Substitutions in a minibinder against a phage tail protein

The target is a phage tail protein from a Pseudomonadota bacterium, possibly a single domain of it.

Target sequence: MIYRNFYKTISDGTIDLDSDTIKVMLCDGSYVPDISHEFKSHITGEVTGTGYTAGGATLANKSIVLDGNESKFDADDVIWGGSTLTARFAVMYASTGVDATSPLIGVWDFGSDKSTNNSAFELTWSSTGILRFKAAA

Starting binder: QLPFFDDGTLKMNNEFKFFLRSAAEIKEGETVEKEYEGITYTFEWLSEDRVKVTSSEGDTYYLYQEDNTIYLEKEA

Backbone model:
């Protein structure tokens, strides 16, 4: 699910997916996804556990490419090595260093609780990209 | 045919950006009129993630999301 405020922040230049610091945090099942949430400060239920640092991980090797009638945002997969945690959601946001001004991008629902016990928690992106923008004439 | 993408930082033209930022302003059950380059667009809420757009020139568009994709589709 893409947060509604992202339509504004991506279109007015508040977020530049390619150059900004983009982070992915993990949340447990106590978070209730709400399309009207706007900033990281609205997010609840961030996980704790070995191998996880509050605020999550920064996306690496980001790219935006034009593929036919689509604009695709992609990056490296995200790994929390040696982790002991349980998560239900991944929440992506642009980090300003201040939660109240860090705009939200999207939330991915794993469909169930996913747990690690001293192992790698891996967030593997779709082969078709993290986000897509598609126009059809 | 509208050109939806260019060589900008987002790979998205100004018209697509106009639709996105205008749709972000709409609340549940609202209809909003916006003008862009001399054309009046009416944005109608269909659901939390789907907006119908009609122009003063008779064109119809749908702005919506499915999975990780934002779609802008022109009907006519």
């Amino acid at each position: 699910m893409i947060y509604r405020n992202f339509y504004k922040t991506i279109s007015d230049g508040t977020i530049d997916l390619d150059s900004d610091t983009i982070k992915v945090m993990l949340c447990d099942g106590s978070y209730v996804p709400d399309i009207s949430h706007e900033f990281k400060s609205h997010i609840t239920g961030e996980v704790t556990g070995t191998g996880y640092t509050a605020g999550g991980a920064t996306l690496a090797n980001k790219s935006i490419v034009l593929d036919g009638n689509e604009s695709k945002f992609d990056a490296d997969d995200v790994i929390w090595g040696g982790s002991t945690l349980t998560a239900r959601f991944a929440v992506m946001y642009a980090s300003t260093g201040v939660d109240a001004t860090s705009p939200l991008i999207g939330v991915w629902d794993f469909g169930s609780d996913k747990s690690t016990n001293n192992s790698a928690f891996e967030l593997t992106w779709s082969s078709t990209g993290i986000l897509r923008f598609k126009a059809a004439a | 045919q509208l050109p939806f993408f260019d060589d900008g930082t987002l790979k998205m033209n100004n018209e697509f950006k106009f639709f996105l930022r205008s749709a972000a302003e709409i609340k549940e059950g609202e209809t909003v009129e916006k003008e862009y380059e001399g054309i009046t667009y009416t944005f109608e809420w269909l659901s939390e993630d789907r907006v119908k757009v009609t122009s003063s020139e008779g064109d119809t568009y749908y702005l919506y999301q499915e999975d990780n994709t934002i779609y802008l589709e022109k009907e006519a």

All structures and outcomes here are computed predictions, untested by experiment.

Trial 1. Is the binder better, worse or tied after changing phenylalanine 5 to arginine, tryptophan 45 to glutamine, threonine 69 to glutamine and lysine 74 to phenylalanine? Result: Predicted worse, so the starting design stays. Phe5 lay against a target patch including Leu66, Phe133 and Ala135, whereas Arg5 finds no steady partner. Position 74 also loses its backbone hydrogen bond to target Ala136. These losses may outweigh the new bonds from Gln45 and Gln69 to target Arg4 and Thr128, but no single substitution can be blamed.

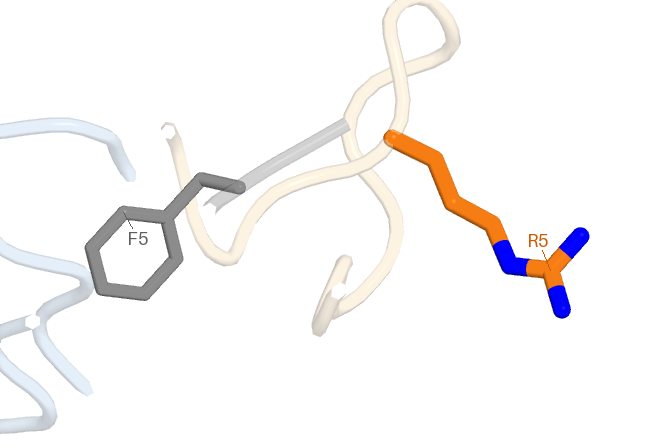
Phenylalanine 5 (gray) to arginine (orange), with the old binder laid onto the new pose and no target residue (blue in close-ups) near enough to draw. Each close-up shows one of several predicted models, with close polar atoms joined by dashes; the discussion ignores those that don't recur across predictions.

Trial 2. Does changing arginine 21 to tyrosine hurt binding? Result: No, it is predicted to be essentially neutral, and it is not kept. On the binder's helix, Arg21 only grazed the target. Tyr21 rests against target Lys8 and Asp12, but the added contact brings no evident benefit.

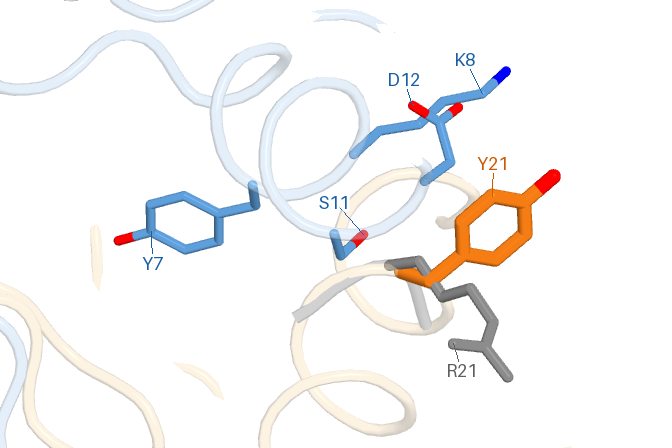
Arginine 21 to tyrosine, with target Tyr7, Lys8, Ser11 and Asp12.

Trial 3. What happens to binding on changing glutamate 25 to leucine? Result: Predicted binding stays put, and the starting design remains. Neither side chain at this helix position steadily touches the target, so leucine presumably has nothing there to bury itself against.

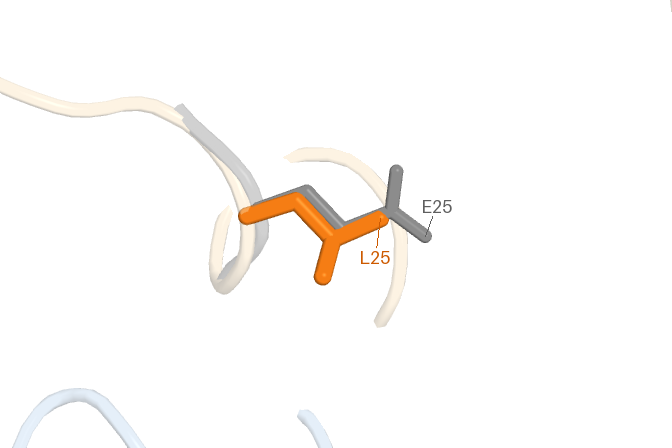
Glutamate 25 to leucine, with no target residue near enough to draw.

Trial 4. Which tag fits threonine 9 to tyrosine: better, worse or tie? Result: A predicted tie, so threonine stays. This loop residue only brushed target Asp16 and Ile64. Tyrosine leans on Asp16 and hydrogen-bonds to the backbone of target Leu17, and the contacts do not explain why this fails to help.

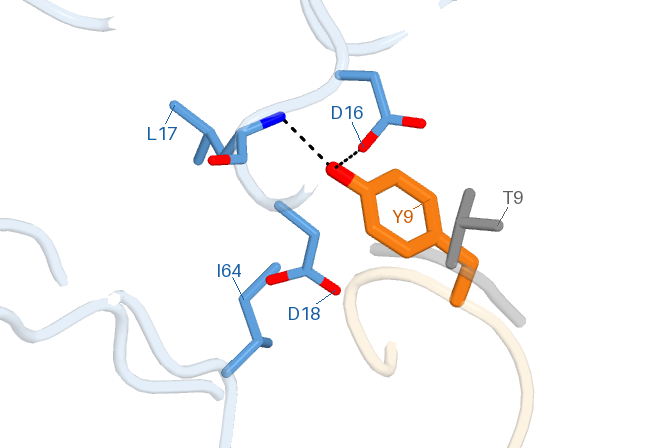
Threonine 9 to tyrosine, with target Asp16, Leu17, Asp18 and Ile64.

Trial 5. Does binding suffer on changing phenylalanine 4 to isoleucine, phenylalanine 5 to tryptophan, arginine 21 to asparagine and asparagine 68 to tryptophan? Result: No, the set is predicted to help, and it becomes the best design so far. The pose shifts. Loop residue Ile4 adds contact with target Phe133, Trp5 stays on target Leu66 and Phe133 while hydrogen-bonding to Ser71, and Asn21 remains peripheral. Loop position 68 trades hydrogen bonds to the backbone of target Gly129 and Ile130 for contact with Gly106, Val107 and Trp108. A broad ring plausibly suits that largely nonpolar surface, though this trial alone cannot assign credit.

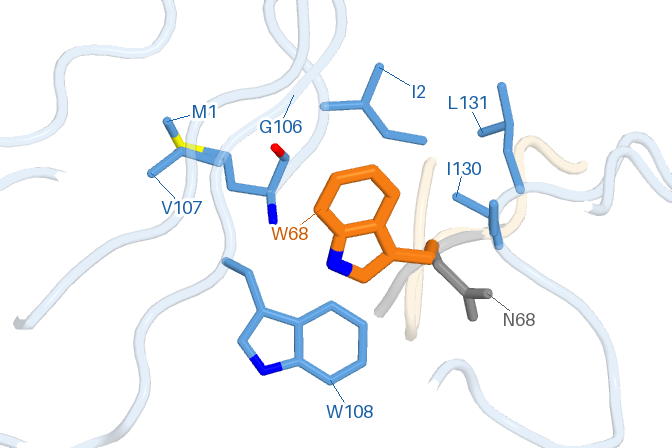
Asparagine 68 to tryptophan, with target residues including Gly106, Val107, Trp108 and Ile130.

Trial 6. Where does binding go with aspartate 7 to glutamate? Result: It is predicted to go up, making this the best design so far. Asp7, in a loop, had no steady partner. Glu7 reaches target Leu66, and binder Trp5 gains contact with target Ile64. Since the charge is unchanged, the extra methylene may help the loop settle against this nonpolar patch.

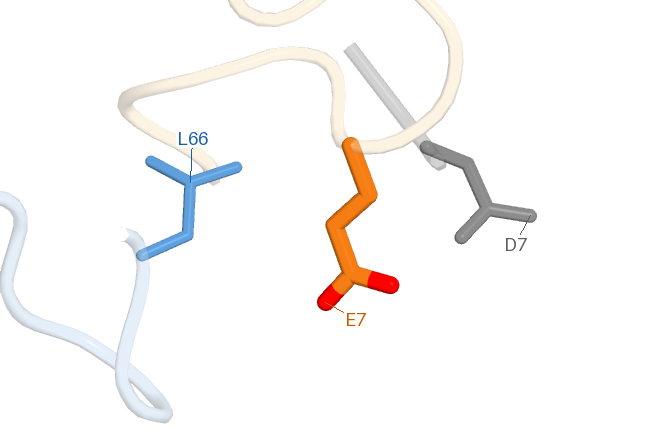
Aspartate 7 to glutamate, with target Leu66.

Trial 7. Is glutamate 48 to aspartate better, worse or a tie? Result: A computed tie, and glutamate stays. The shorter loop residue still touches target Ile35 but loses a backbone-mediated hydrogen bond with target Arg4, which suggests that this bond is dispensable.

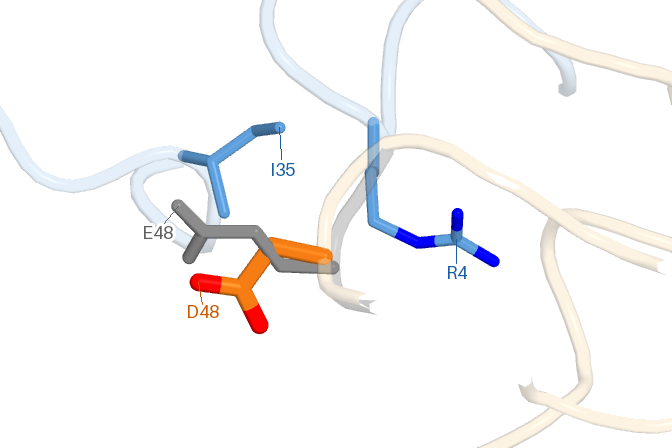
Glutamate 48 to aspartate, with target Arg4 and Ile35.

Trial 8. Would isoleucine 70 to asparagine harm binding? Result: Yes, predicted binding suffers greatly, and the substitution is dropped. Ile70 sits on a strand that pairs with the backbone of target Arg132 and Lys134, its side chain nestled among target Ile2, Phe6, Tyr7 and Phe133. The variant cannot be placed reliably on the target, probably because burying a polar amide in that hydrophobic cluster is costly.

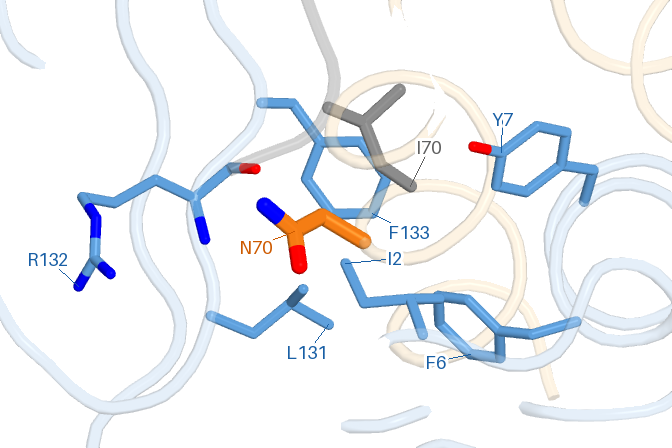
Isoleucine 70 to asparagine, laid onto the earlier pose, with target residues including Ile2, Phe6, Tyr7 and Phe133.

Trial 9. What happens on returning tryptophan 68 to asparagine? Result: Predicted binding falls sharply, so tryptophan stays. Asn68 keeps the backbone pairing with target Arg132 and still touches Trp108, but loses target Ile2, Gly106, Val107 and Leu131. This reversal isolates one substitution from trial 5 and suggests that the large ring's coverage matters in the present design.

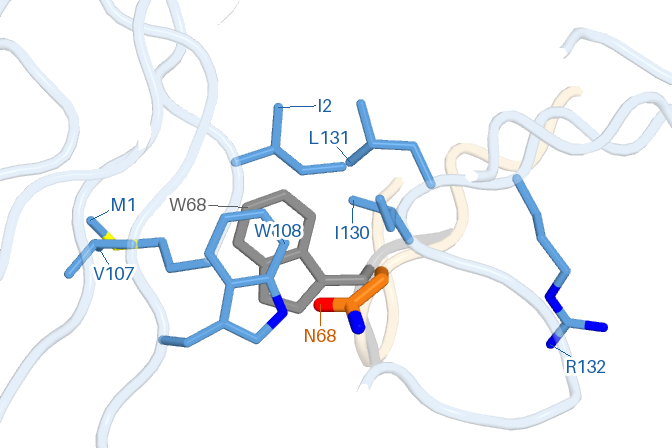
Tryptophan 68 to asparagine, with target residues including Ile2, Val107, Trp108 and Leu131.

Trial 10. How would you tag alanine 24 to glutamate: better, worse or tie? Result: A tie in the prediction, and alanine stays. Glu24 keeps the helix's contact with target Tyr7 and Lys8 and adds a backbone-mediated hydrogen bond with Arg4. It also approaches the like-charged target Glu38, while binder Glu7 leaves target Leu66, so gains and losses may cancel.

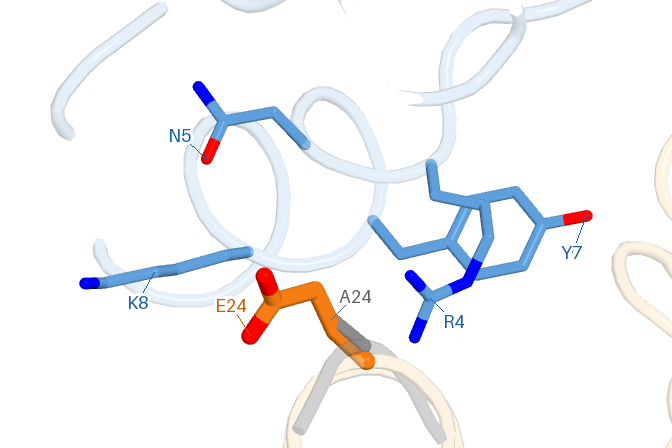
Alanine 24 to glutamate, with target Arg4, Asn5, Tyr7 and Lys8.

Trial 11. Does it hurt to change alanine 23 to serine, glutamate 48 to aspartate, aspartate 49 to asparagine and leucine 63 to glutamine? Result: Yes, predicted binding is far worse, and all are discarded. No dependable pose emerges. Previously, helix residue Ala23 and loop residue Glu48 bonded with target Arg4, while Asp49 and strand residue Leu63 only skimmed the target. Asp48 alone was neutral, which points to the other substitutions or their combination, perhaps acting through the binder's own fold.

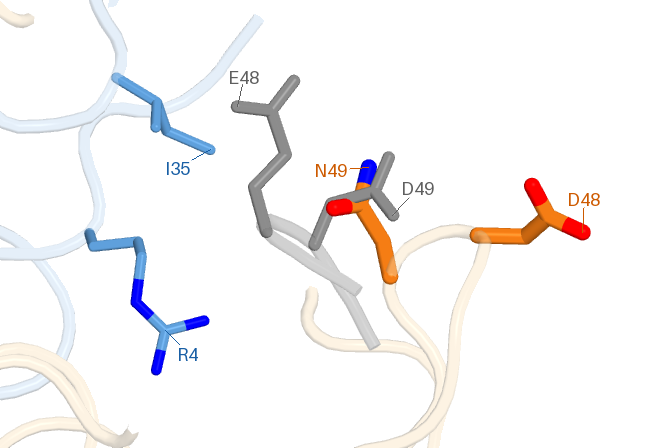
Glutamate 48 to aspartate and aspartate 49 to asparagine, laid onto the earlier pose, with target Arg4 and Ile35.

Trial 12. How does binding respond to tyrosine 71 to proline? Result: It is predicted to drop steeply, so tyrosine stays. Tyr71 lay against target Lys134, in the middle of the binder's pairing strand, and the variant has no trustworthy pose. Proline lacks an amide hydrogen and restricts the backbone, so it probably distorts that strand.

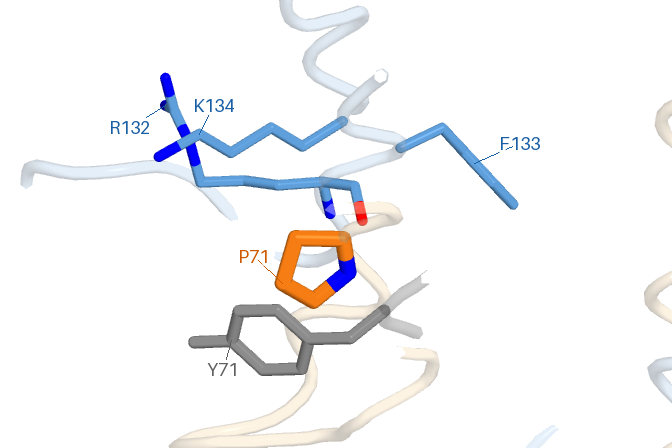
Tyrosine 71 to proline, with target Arg132, Phe133 and Lys134.

Trial 13. Better, worse or tie for lysine 17 to phenylalanine? Result: Predicted far worse, and lysine stays. Both side chains meet target Ser11 from the helix. Elsewhere, binder Ile4 loses target Phe133, Lys134 and Ala135, while binder Phe16 gains Ala135. The ring may disturb neighboring packing, but the contacts at position 17 do not explain so large a decline.

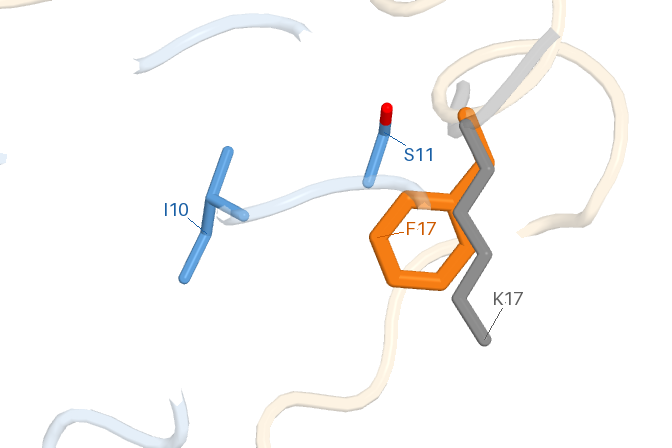
Lysine 17 to phenylalanine, with target Ile10 and Ser11.

Trial 14. Is binding harmed by glutamate 7 to arginine, lysine 17 to leucine, leucine 63 to methionine and tryptophan 68 to tyrosine? Result: No, the set is predicted to be about neutral, and it is not kept. In a shifted pose, Arg7 leaves target Leu66, Leu17 still meets target Ser11, and Met63 has no steady partner. Tyr68 covers target Met1, Val107, Trp108 and Leu131 and hydrogen-bonds to the target backbone, so another aromatic may serve here. Binder Ile4 loses the same contacts as in trial 13, making them a doubtful sole cause of that decline.

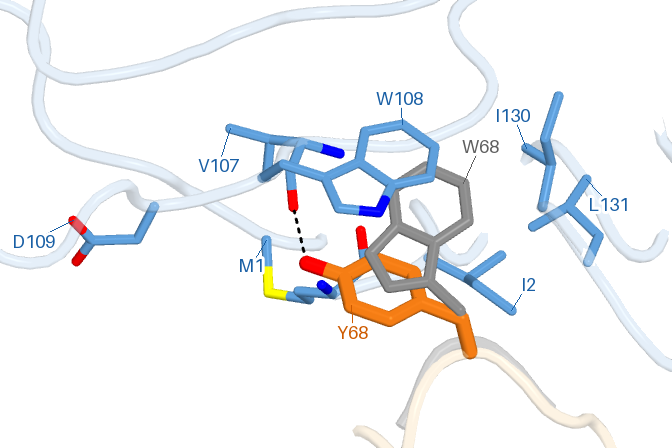
Tryptophan 68 to tyrosine, with target residues including Met1, Val107, Trp108 and Leu131.

Trial 15. What becomes of binding with phenylalanine 16 to threonine? Result: It is expected to go down, so phenylalanine stays. Phe16 reached from the helix to target Phe133, a contact the smaller threonine cannot hold. Binder Lys74 also loses its backbone bond to target Ala136. A new salt bridge between binder Asp67 and target Arg132 apparently does not compensate.

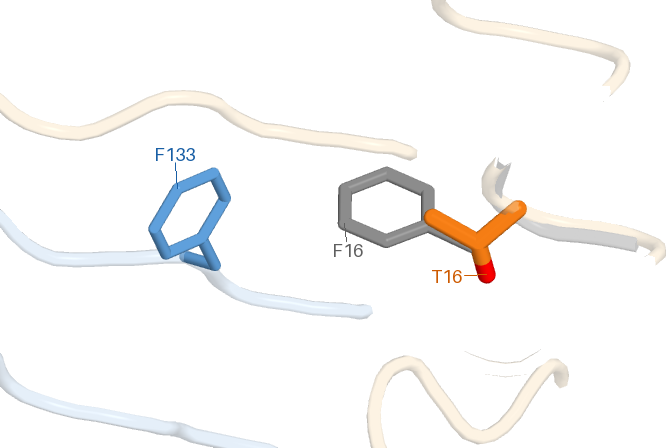
Phenylalanine 16 to threonine, with target Phe133.

Trial 16. Does leucine 10 to asparagine come out better, worse or tied? Result: Predicted better, and it is kept. This loop position exchanges nonpolar contact with target Leu66 for a hydrogen bond to the backbone of target Ile64, while binder Lys11 gains a salt bridge with target Asp16. These polar links may hold the loop more precisely.

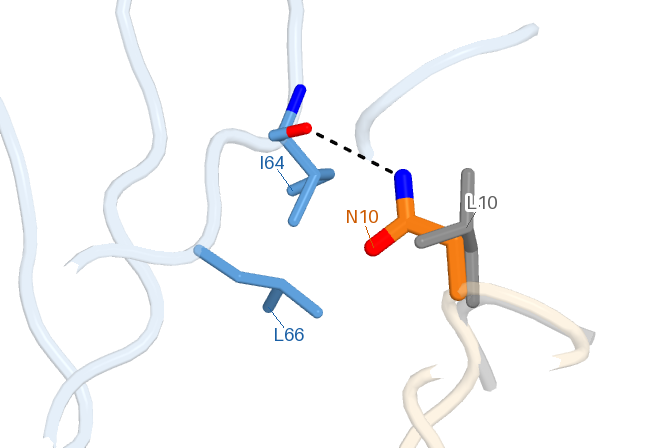
Leucine 10 to asparagine, with target Ile64 and Leu66.

The best design overall comes from trial 16 and is predicted to be far better than the start. It carries forward Ile4, Trp5, Glu7, Asn10, Asn21 and Trp68.

Final binder: QLPIWDEGTNKMNNEFKFFLNSAAEIKEGETVEKEYEGITYTFEWLSEDRVKVTSSEGDTYYLYQEDWTIYLEKEA

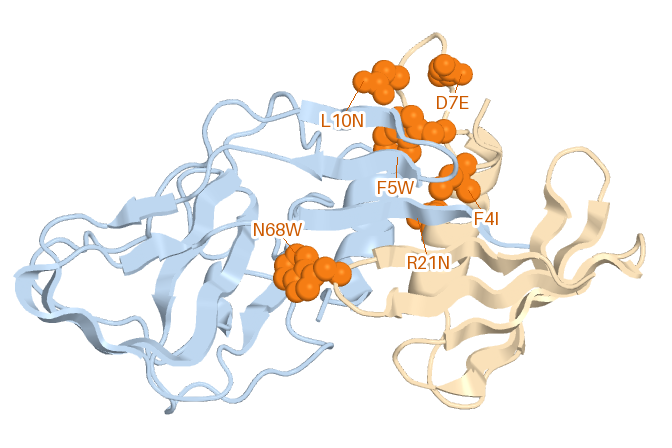
The final complex, with the target pale blue, the binder pale orange and side chains that differ from the start as orange spheres.

What, then, does this target want? The predictions favor a binder whose residues 68 to 74 pair, backbone to backbone, with target Arg132, Lys134 and Ala136. Along that stretch they favor a large aromatic at 68, against target Val107 and Trp108, and a hydrophobic side chain at 70, among target Ile2, Phe6, Tyr7 and Phe133. They also favor phenylalanine at binder position 16, against target Phe133. In the early loop they prefer glutamate to aspartate at 7 and a hydrogen-bonding asparagine at 10. An aromatic at 5 looks useful too, although that position never changes alone.

The predictions disfavor asparagine at 68 or 70, proline at 71, threonine at 16 and phenylalanine at 17. The single substitutions tried at 9, 21, 24, 25 and 48 change little, even when they add contacts.